# A nanobody against RNA polymerase subunit sigma-24

The target is RNA polymerase subunit sigma-24 from Chloroflexota.

Target sequence: MKTLEDESRLTIEACHGSTAAFEALVLYYEPRIRRMLYSLTHDIQLTQDLCQETFLAAFRALPRMKGEELQFAPWIYRIALNQLRSEWRRRRRITWVPFTSPTGQVDDFSEPPPEEALVSDEHFEEQVMERDLVARVLAQLPPASAACLLLDAEGFSYREIAEIMQDSLSAVRSRLARSRQAFQQVYKRLDRGGQS

Starting nanobody, numbered sequentially along the chain: QWQLVESGGGLVQAGGSLRLSCTASGFTSDKIAMGWYRQTAGNEREWVAFINTFGYKFYADSVEGRFTISRDNAKNTVYLQMNSLKPEDTAVYYCAALSLDKEKNKAYKYWGQGTPVTVSS

Every structure and binding effect described here is computed rather than measured.

## The CDR2 aromatics, with CDR1 and CDR3

Trial 1. The starting nanobody is our template, the design to beat. Its Y56, in CDR2, hydrogen-bonds to target E30 and lies against E30, C51, Q52 and F55. Is the Y56→R variant predicted to lose affinity?

Result: Yes, predicted affinity falls sharply, and no reliable bound arrangement emerges. Arginine could in principle pair with a glutamate, but it probably cannot replace the broad ring surface that tyrosine offers.

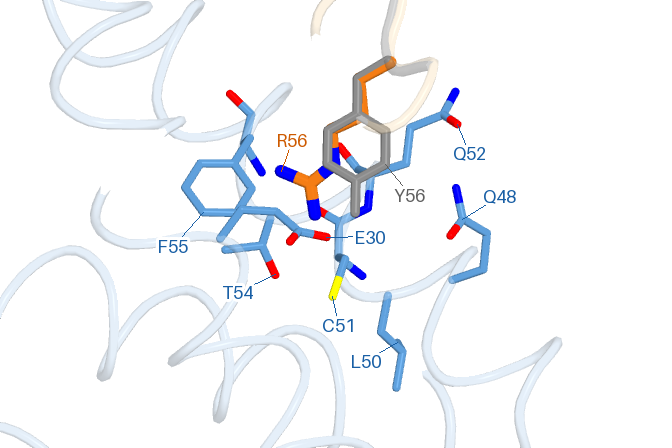
Y56→R laid onto the template's pose near target E30, C51, Q52 and F55, with the old side chain gray, the new one orange and target residues blue. Here and below, any dashes link polar atoms that lie close in one sampled model; the text follows the consensus of the predictions, so the two can differ.

Trial 2. The binder's F58, also in CDR2, rests on a hydrophobic patch of target F22, F55, L56 and F59. Should we expect a worse binder after F58→V?

Result: Yes, it is predicted to bind far worse, with no dependable placement on the target. Valine is hydrophobic too, but its short, branched side chain likely fits this wide patch poorly.

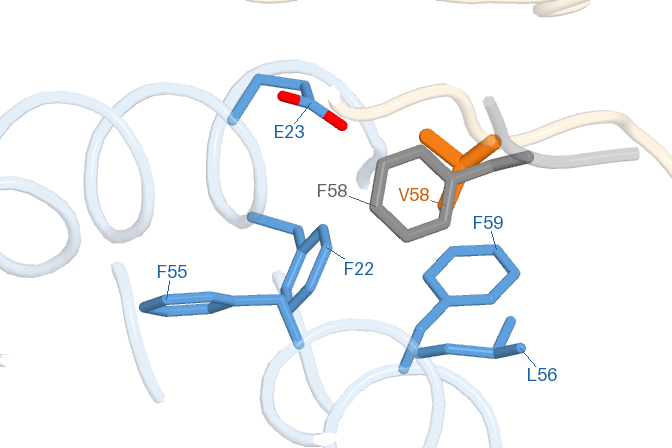
F58→V beside target F22, F55, L56 and F59.

Trial 3. In CDR3, the binder's A107 touches target A24. Is the A107→F variant a stronger binder than the template?

Result: No, it is computed to be much weaker, and its position is uncertain. Two alanines in contact imply a close approach, which probably leaves no room for a ring.

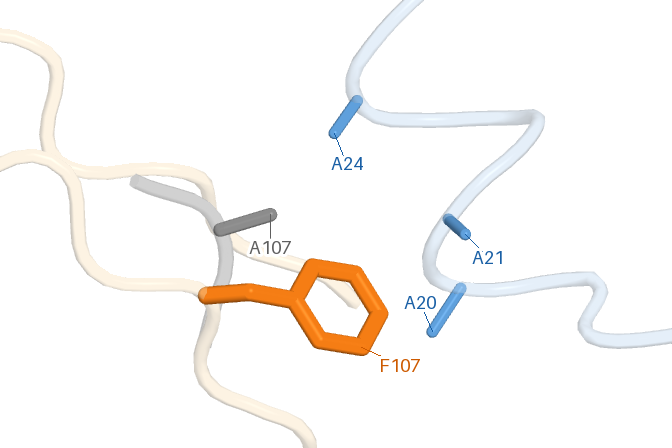
A107→F laid onto the template's pose, with target A20, A21 and A24.

Trial 4. Back in CDR2, F54 leans on target E30 and P31. What does F54→L do to binding?

Result: It erodes predicted binding. Leucine keeps the contact with target E30 but loses P31. Aromatic rings often sit well against proline, which may be the advantage given up here.

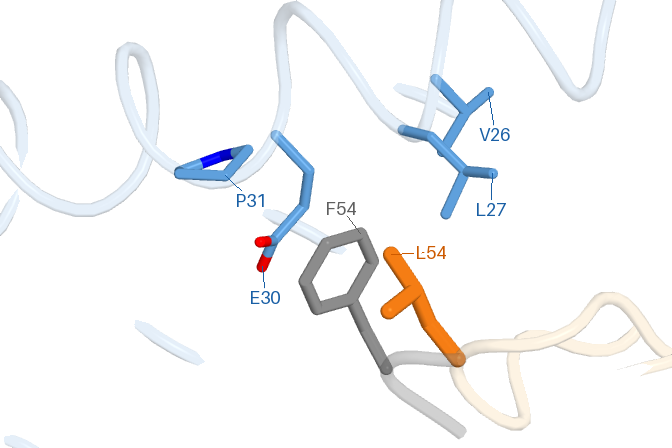
F54→L with target V26, L27, E30 and P31.

Trial 5. The binder's F50, in CDR2, lies against target E23. How would F50→Q change engagement with the target?

Result: It greatly weakens modelled engagement, leaving no well-defined complex. Glutamine could donate a hydrogen bond to glutamate, but a rigid, nonpolar face seems to matter more here.

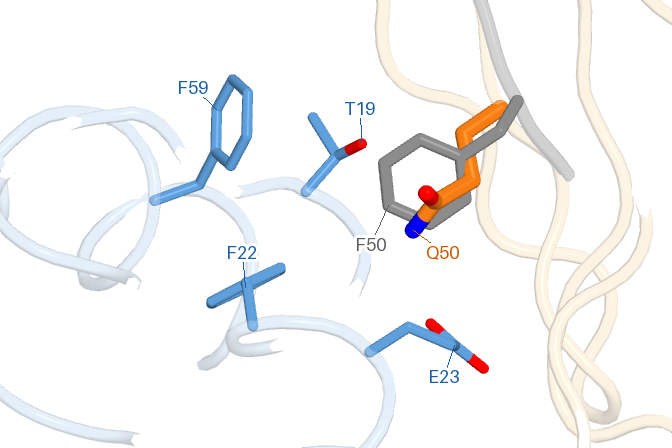
F50→Q laid onto the template's pose, with target T19, F22, E23 and F59.

Trial 6. In CDR1, A33 only grazes target E23. Is the A33→K variant predicted to be the better binder?

Result: No, it is predicted to be far worse and cannot be placed reliably. A nearby acid does not guarantee a salt bridge, and lysine may simply be too long for this space.

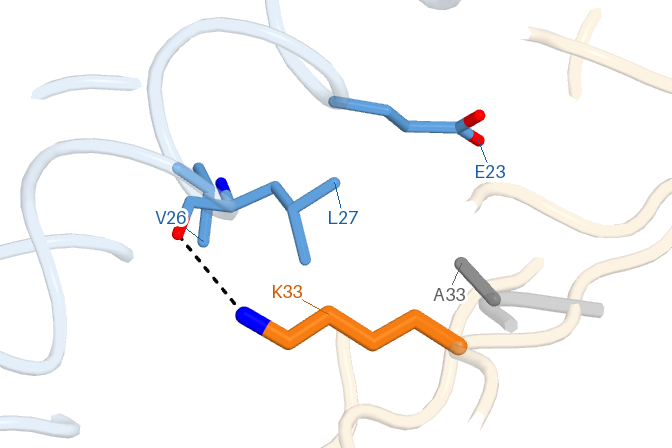
A33→K with target E23, V26 and L27.

Trial 7. Consider again the binder's F54, against target E30 and P31. Does the F54→D variant lose affinity?

Result: Yes, the computed loss is large, and the binding geometry is unresolved. Aspartate removes the ring and probably brings a repelling negative charge toward target E30.

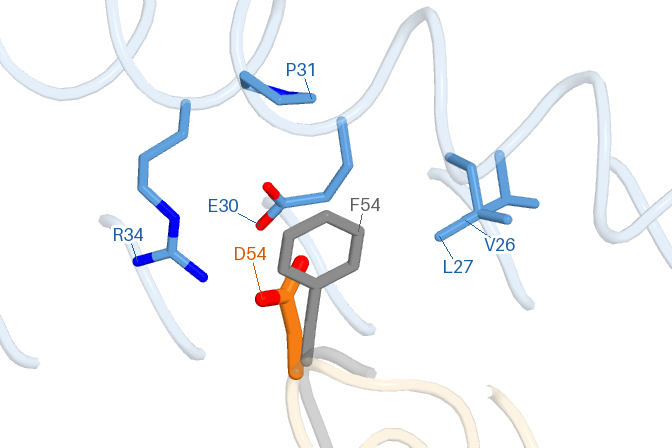
F54→D laid onto the template's pose, with target L27, E30, P31 and R34.

Trial 8. The template still has A33, at the fringe of target E23. Is the nanobody a worse binder after A33→D?

Result: Yes, it is predicted to bind worse, and in a different pose. Aspartate contacts and hydrogen-bonds to target S18 and T19, and also bonds to the backbone of T19 and A20. Added bulk or repulsion from target E23 may drive the shift, and the new bonds apparently do not repay its cost.

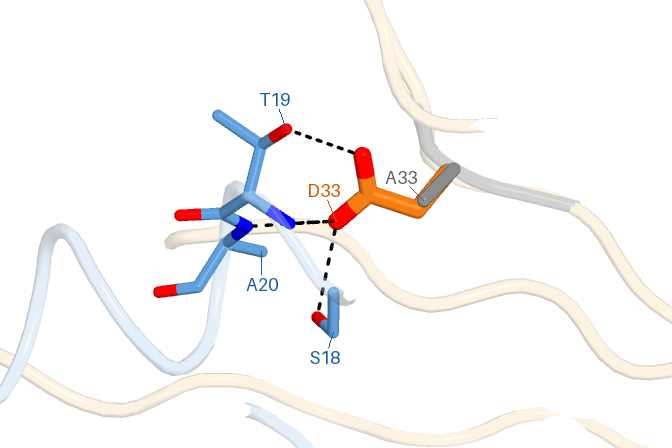
A33→D with target S18, T19 and A20, the old binder laid onto the new pose.

## Along the target helix from A20 to P31

Trial 9. The binder's T53, in CDR2, brushes target L27. Is the T53→V variant a stronger binder than the template?

Result: Yes, it is predicted to be stronger, and it becomes the template. Valine still only brushes target L27, but the neighboring binder residue N52 now contacts and hydrogen-bonds to target E23. Exchanging a hydroxyl for a methyl may therefore help indirectly, by changing how the loop sits.

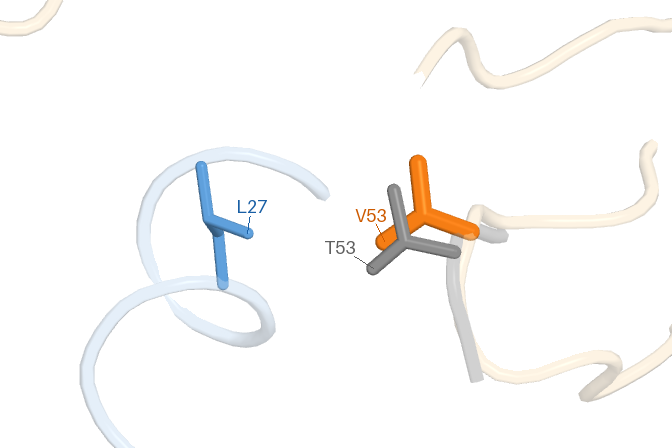
T53→V beside target L27.

Trial 10. In this template, L98 of CDR3 rests against target A20. Briefly, how does L98→S change binding?

Result: It reduces computed binding. Serine makes no lasting target contact, and binder N52 loses its hydrogen bond to target E23. Leucine's nonpolar bulk likely helps seat the nanobody on the helix.

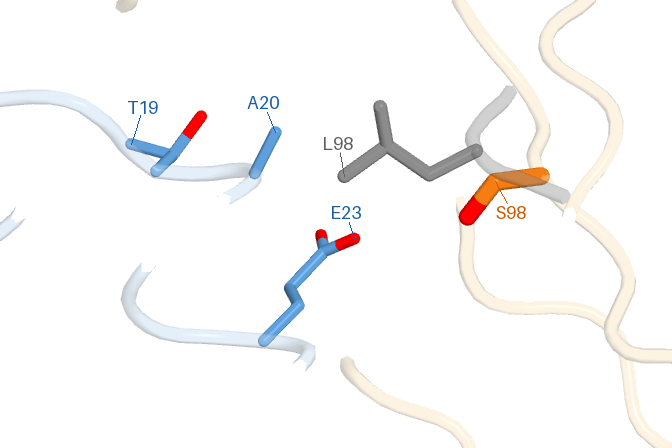
L98→S with target T19, A20 and E23.

Trial 11. With V53 beside it, the binder's F54 now spans target V26, L27, E30 and P31. How would F54→L change engagement in this setting?

Result: It weakens predicted engagement severely. Leucine touches target R34 instead, binder N52 lets go of target E23, and binder Y56 leaves target F55. The mutation costs more than in trial 4, perhaps because the ring now covers more surface.

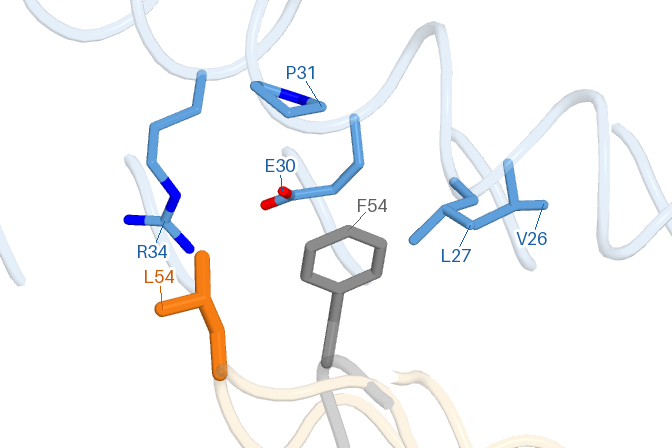
F54→L with target V26, L27, E30, P31 and R34.

Trial 12. Stay with that ring and its contacts with target V26, L27, E30 and P31. Is the F54→I variant predicted to be the better binder?

Result: No, it is predicted to be much worse. Isoleucine meets target E30 and Q52, and its backbone hydrogen-bonds to Q52. Binder N52 and Y56 suffer the same losses as with leucine. Hydrophobicity alone seems insufficient without the flat aromatic shape.

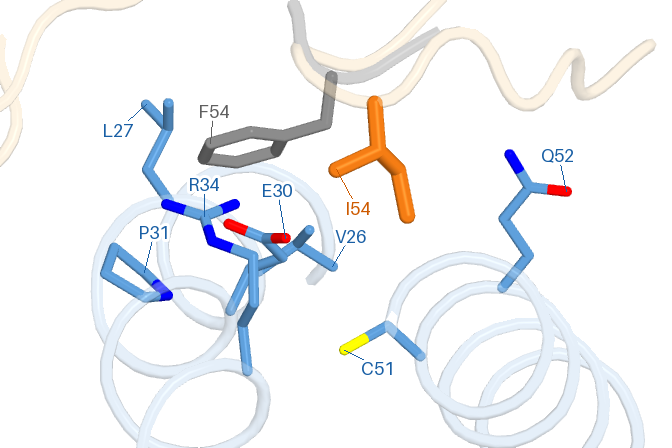
F54→I with target V26, L27, E30, P31 and Q52.

## Contacts across the three loops

Trial 13. The binder's Y56 still hydrogen-bonds to target E30 and nestles against E30, C51, Q52 and F55. Does Y56→R cost affinity on the V53 template?

Result: Yes, predicted affinity drops steeply, again without a trustworthy bound structure. The same answer on both templates suggests that a positive charge cannot stand in for this tyrosine.

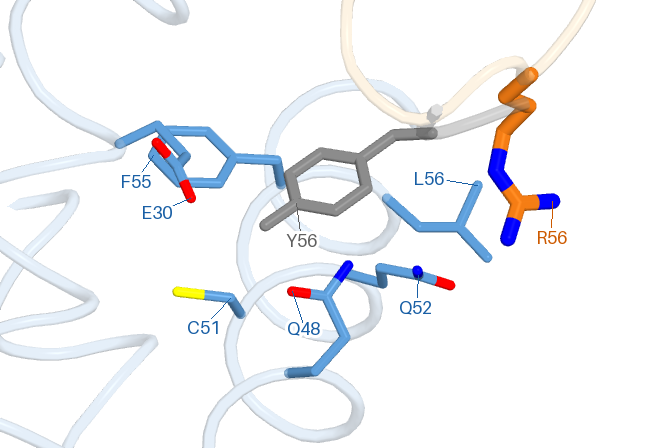
Y56→R with target E30, C51, Q52 and F55.

Trial 14. In CDR1, A33 remains in glancing contact with target E23. Do we expect a worse binder after A33→L?

Result: Yes, modelled binding is worse. Leucine makes fuller contact with target E23, but framework residue W47 loses target T19, and N105 of CDR3 loses target L4. Taken with lysine and aspartate, this suggests that a larger side chain here disturbs the fit elsewhere.

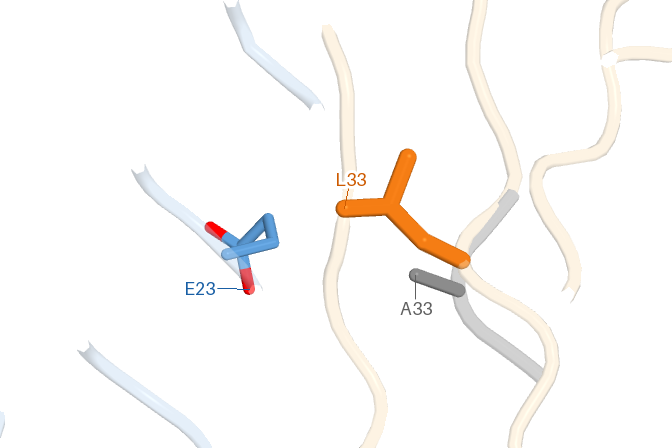
A33→L beside target E23.

Trial 15. In this template, A107 of CDR3 just reaches target A20. Is the A107→W variant the stronger binder?

Result: No, it is predicted to be far weaker, with no settled position on the target. As with phenylalanine, the likely problem is a large ring in a narrow gap.

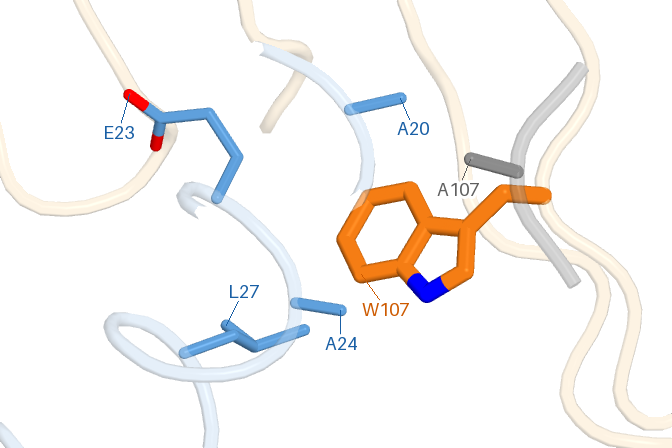
A107→W laid onto the template's pose, with target A20, E23, A24 and L27.

## CDR2 and the surface around target F22, E23 and E30

Trial 16. The binder's N52 touches target E23 and hydrogen-bonds to it. In short, what does N52→K do to binding?

Result: It erodes predicted binding heavily. Lysine stretches along target V26, L27 and E30 and forms a salt bridge with E30, while binder Y37 and W47 gain hydrogen bonds to target E23. Binder F54 trades target V26 and L27 for R34, and binder Y56 loses target F55. The contacts alone do not explain so large a drop, though the long side chain may crowd the interface.

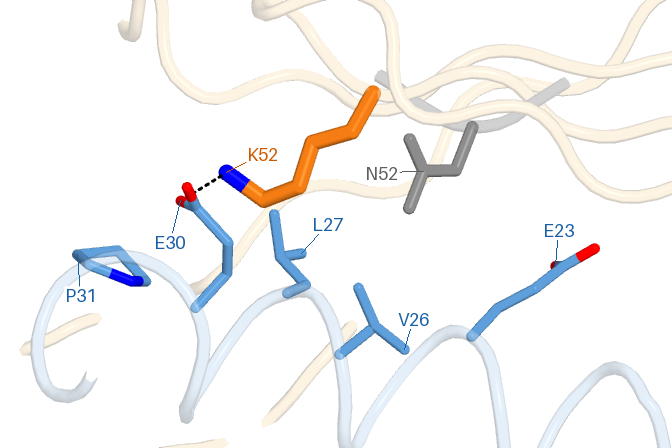
N52→K with target E23, V26, L27 and E30.

Trial 17. The template's F58 lies against target F22, L56 and F59. How would F58→A change engagement?

Result: It weakens computed engagement. Alanine holds no steady contact, and binder W47, N52 and F54 lose their packing against target F59, E23 and L27, respectively. Binder Y56 picks up target L56, and binder K106 forms a salt bridge with target E5, but these apparently cannot make up for the missing ring.

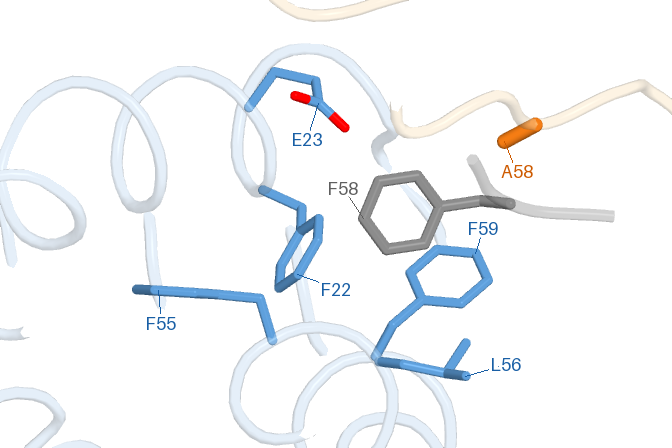
F58→A with target F22, F55, L56 and F59.

Trial 18. Return to the binder's N52, hydrogen-bonded to target E23. Is the N52→S variant predicted to be the better binder?

Result: Yes, it is predicted to be far better, and it becomes the template. Serine hydrogen-bonds to target E30, framework residues Y37 and W47 bond to target E23, and binder F50 gains target V26. In exchange, binder F54 leaves target V26 and L27, and binder Y56 gives up its hydrogen bond to E30. Lysine produces several of the same changes, so the likely difference is that the small serine allows this arrangement without crowding.

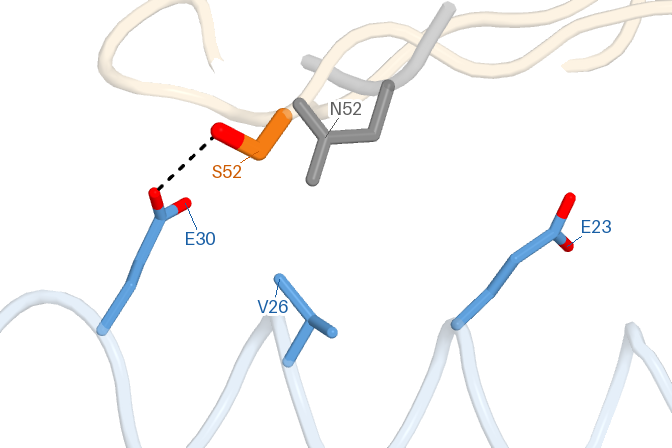
N52→S with target E23, V26 and E30.

## The whole interface

The best design carries T53→V + N52→S. It is predicted to bind far better than the start, and its interface is modelled with confidence.

Final sequence: QWQLVESGGGLVQAGGSLRLSCTASGFTSDKIAMGWYRQTAGNEREWVAFISVFGYKFYADSVEGRFTISRDNAKNTVYLQMNSLKPEDTAVYYCAALSLDKEKNKAYKYWGQGTPVTVSS

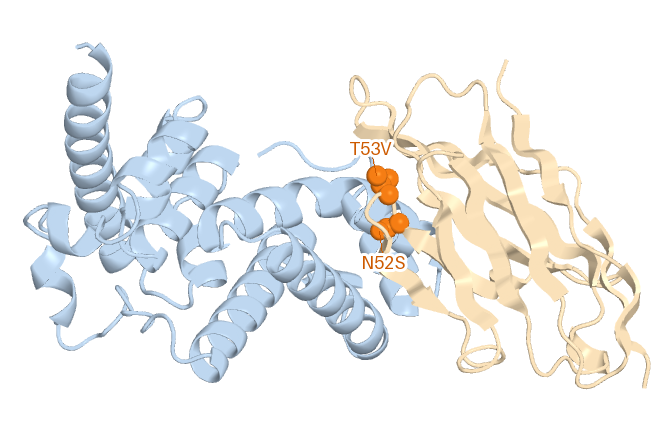
The final complex, with the target pale blue, the binder pale orange and the side chains of T53→V + N52→S as orange spheres.

So what does this target want from a binder? The predictions favor an aromatic CDR2. In the final model, binder F58 covers target F22, F55, L56 and F59, and binder F50 lies over target E23 and V26. Binder F54 meets target E30, P31 and R34, while binder Y56 sits against target E30, Q48, C51 and Q52 and hydrogen-bonds to R34. Every replacement tried for these rings lowers predicted binding, even the hydrophobic ones.

Between the rings, the predictions favor a small hydrogen-bonding serine at binder position 52 and valine over threonine at 53. The target's glutamates then have mostly neutral partners: E30 bonds to binder S52 and the backbone of V53 and F54, while E23 bonds to binder Y37 and W47 and forms a salt bridge with K109.

Elsewhere on the binder, they favor leucine over serine at 98, where it ends up against target E23 and L27, and small alanines at 33 and 107. They argue against adding bulk at those alanines, against giving up a CDR2 ring, and against placing a long positive side chain at 33, 52 or 56 merely because a target glutamate is nearby.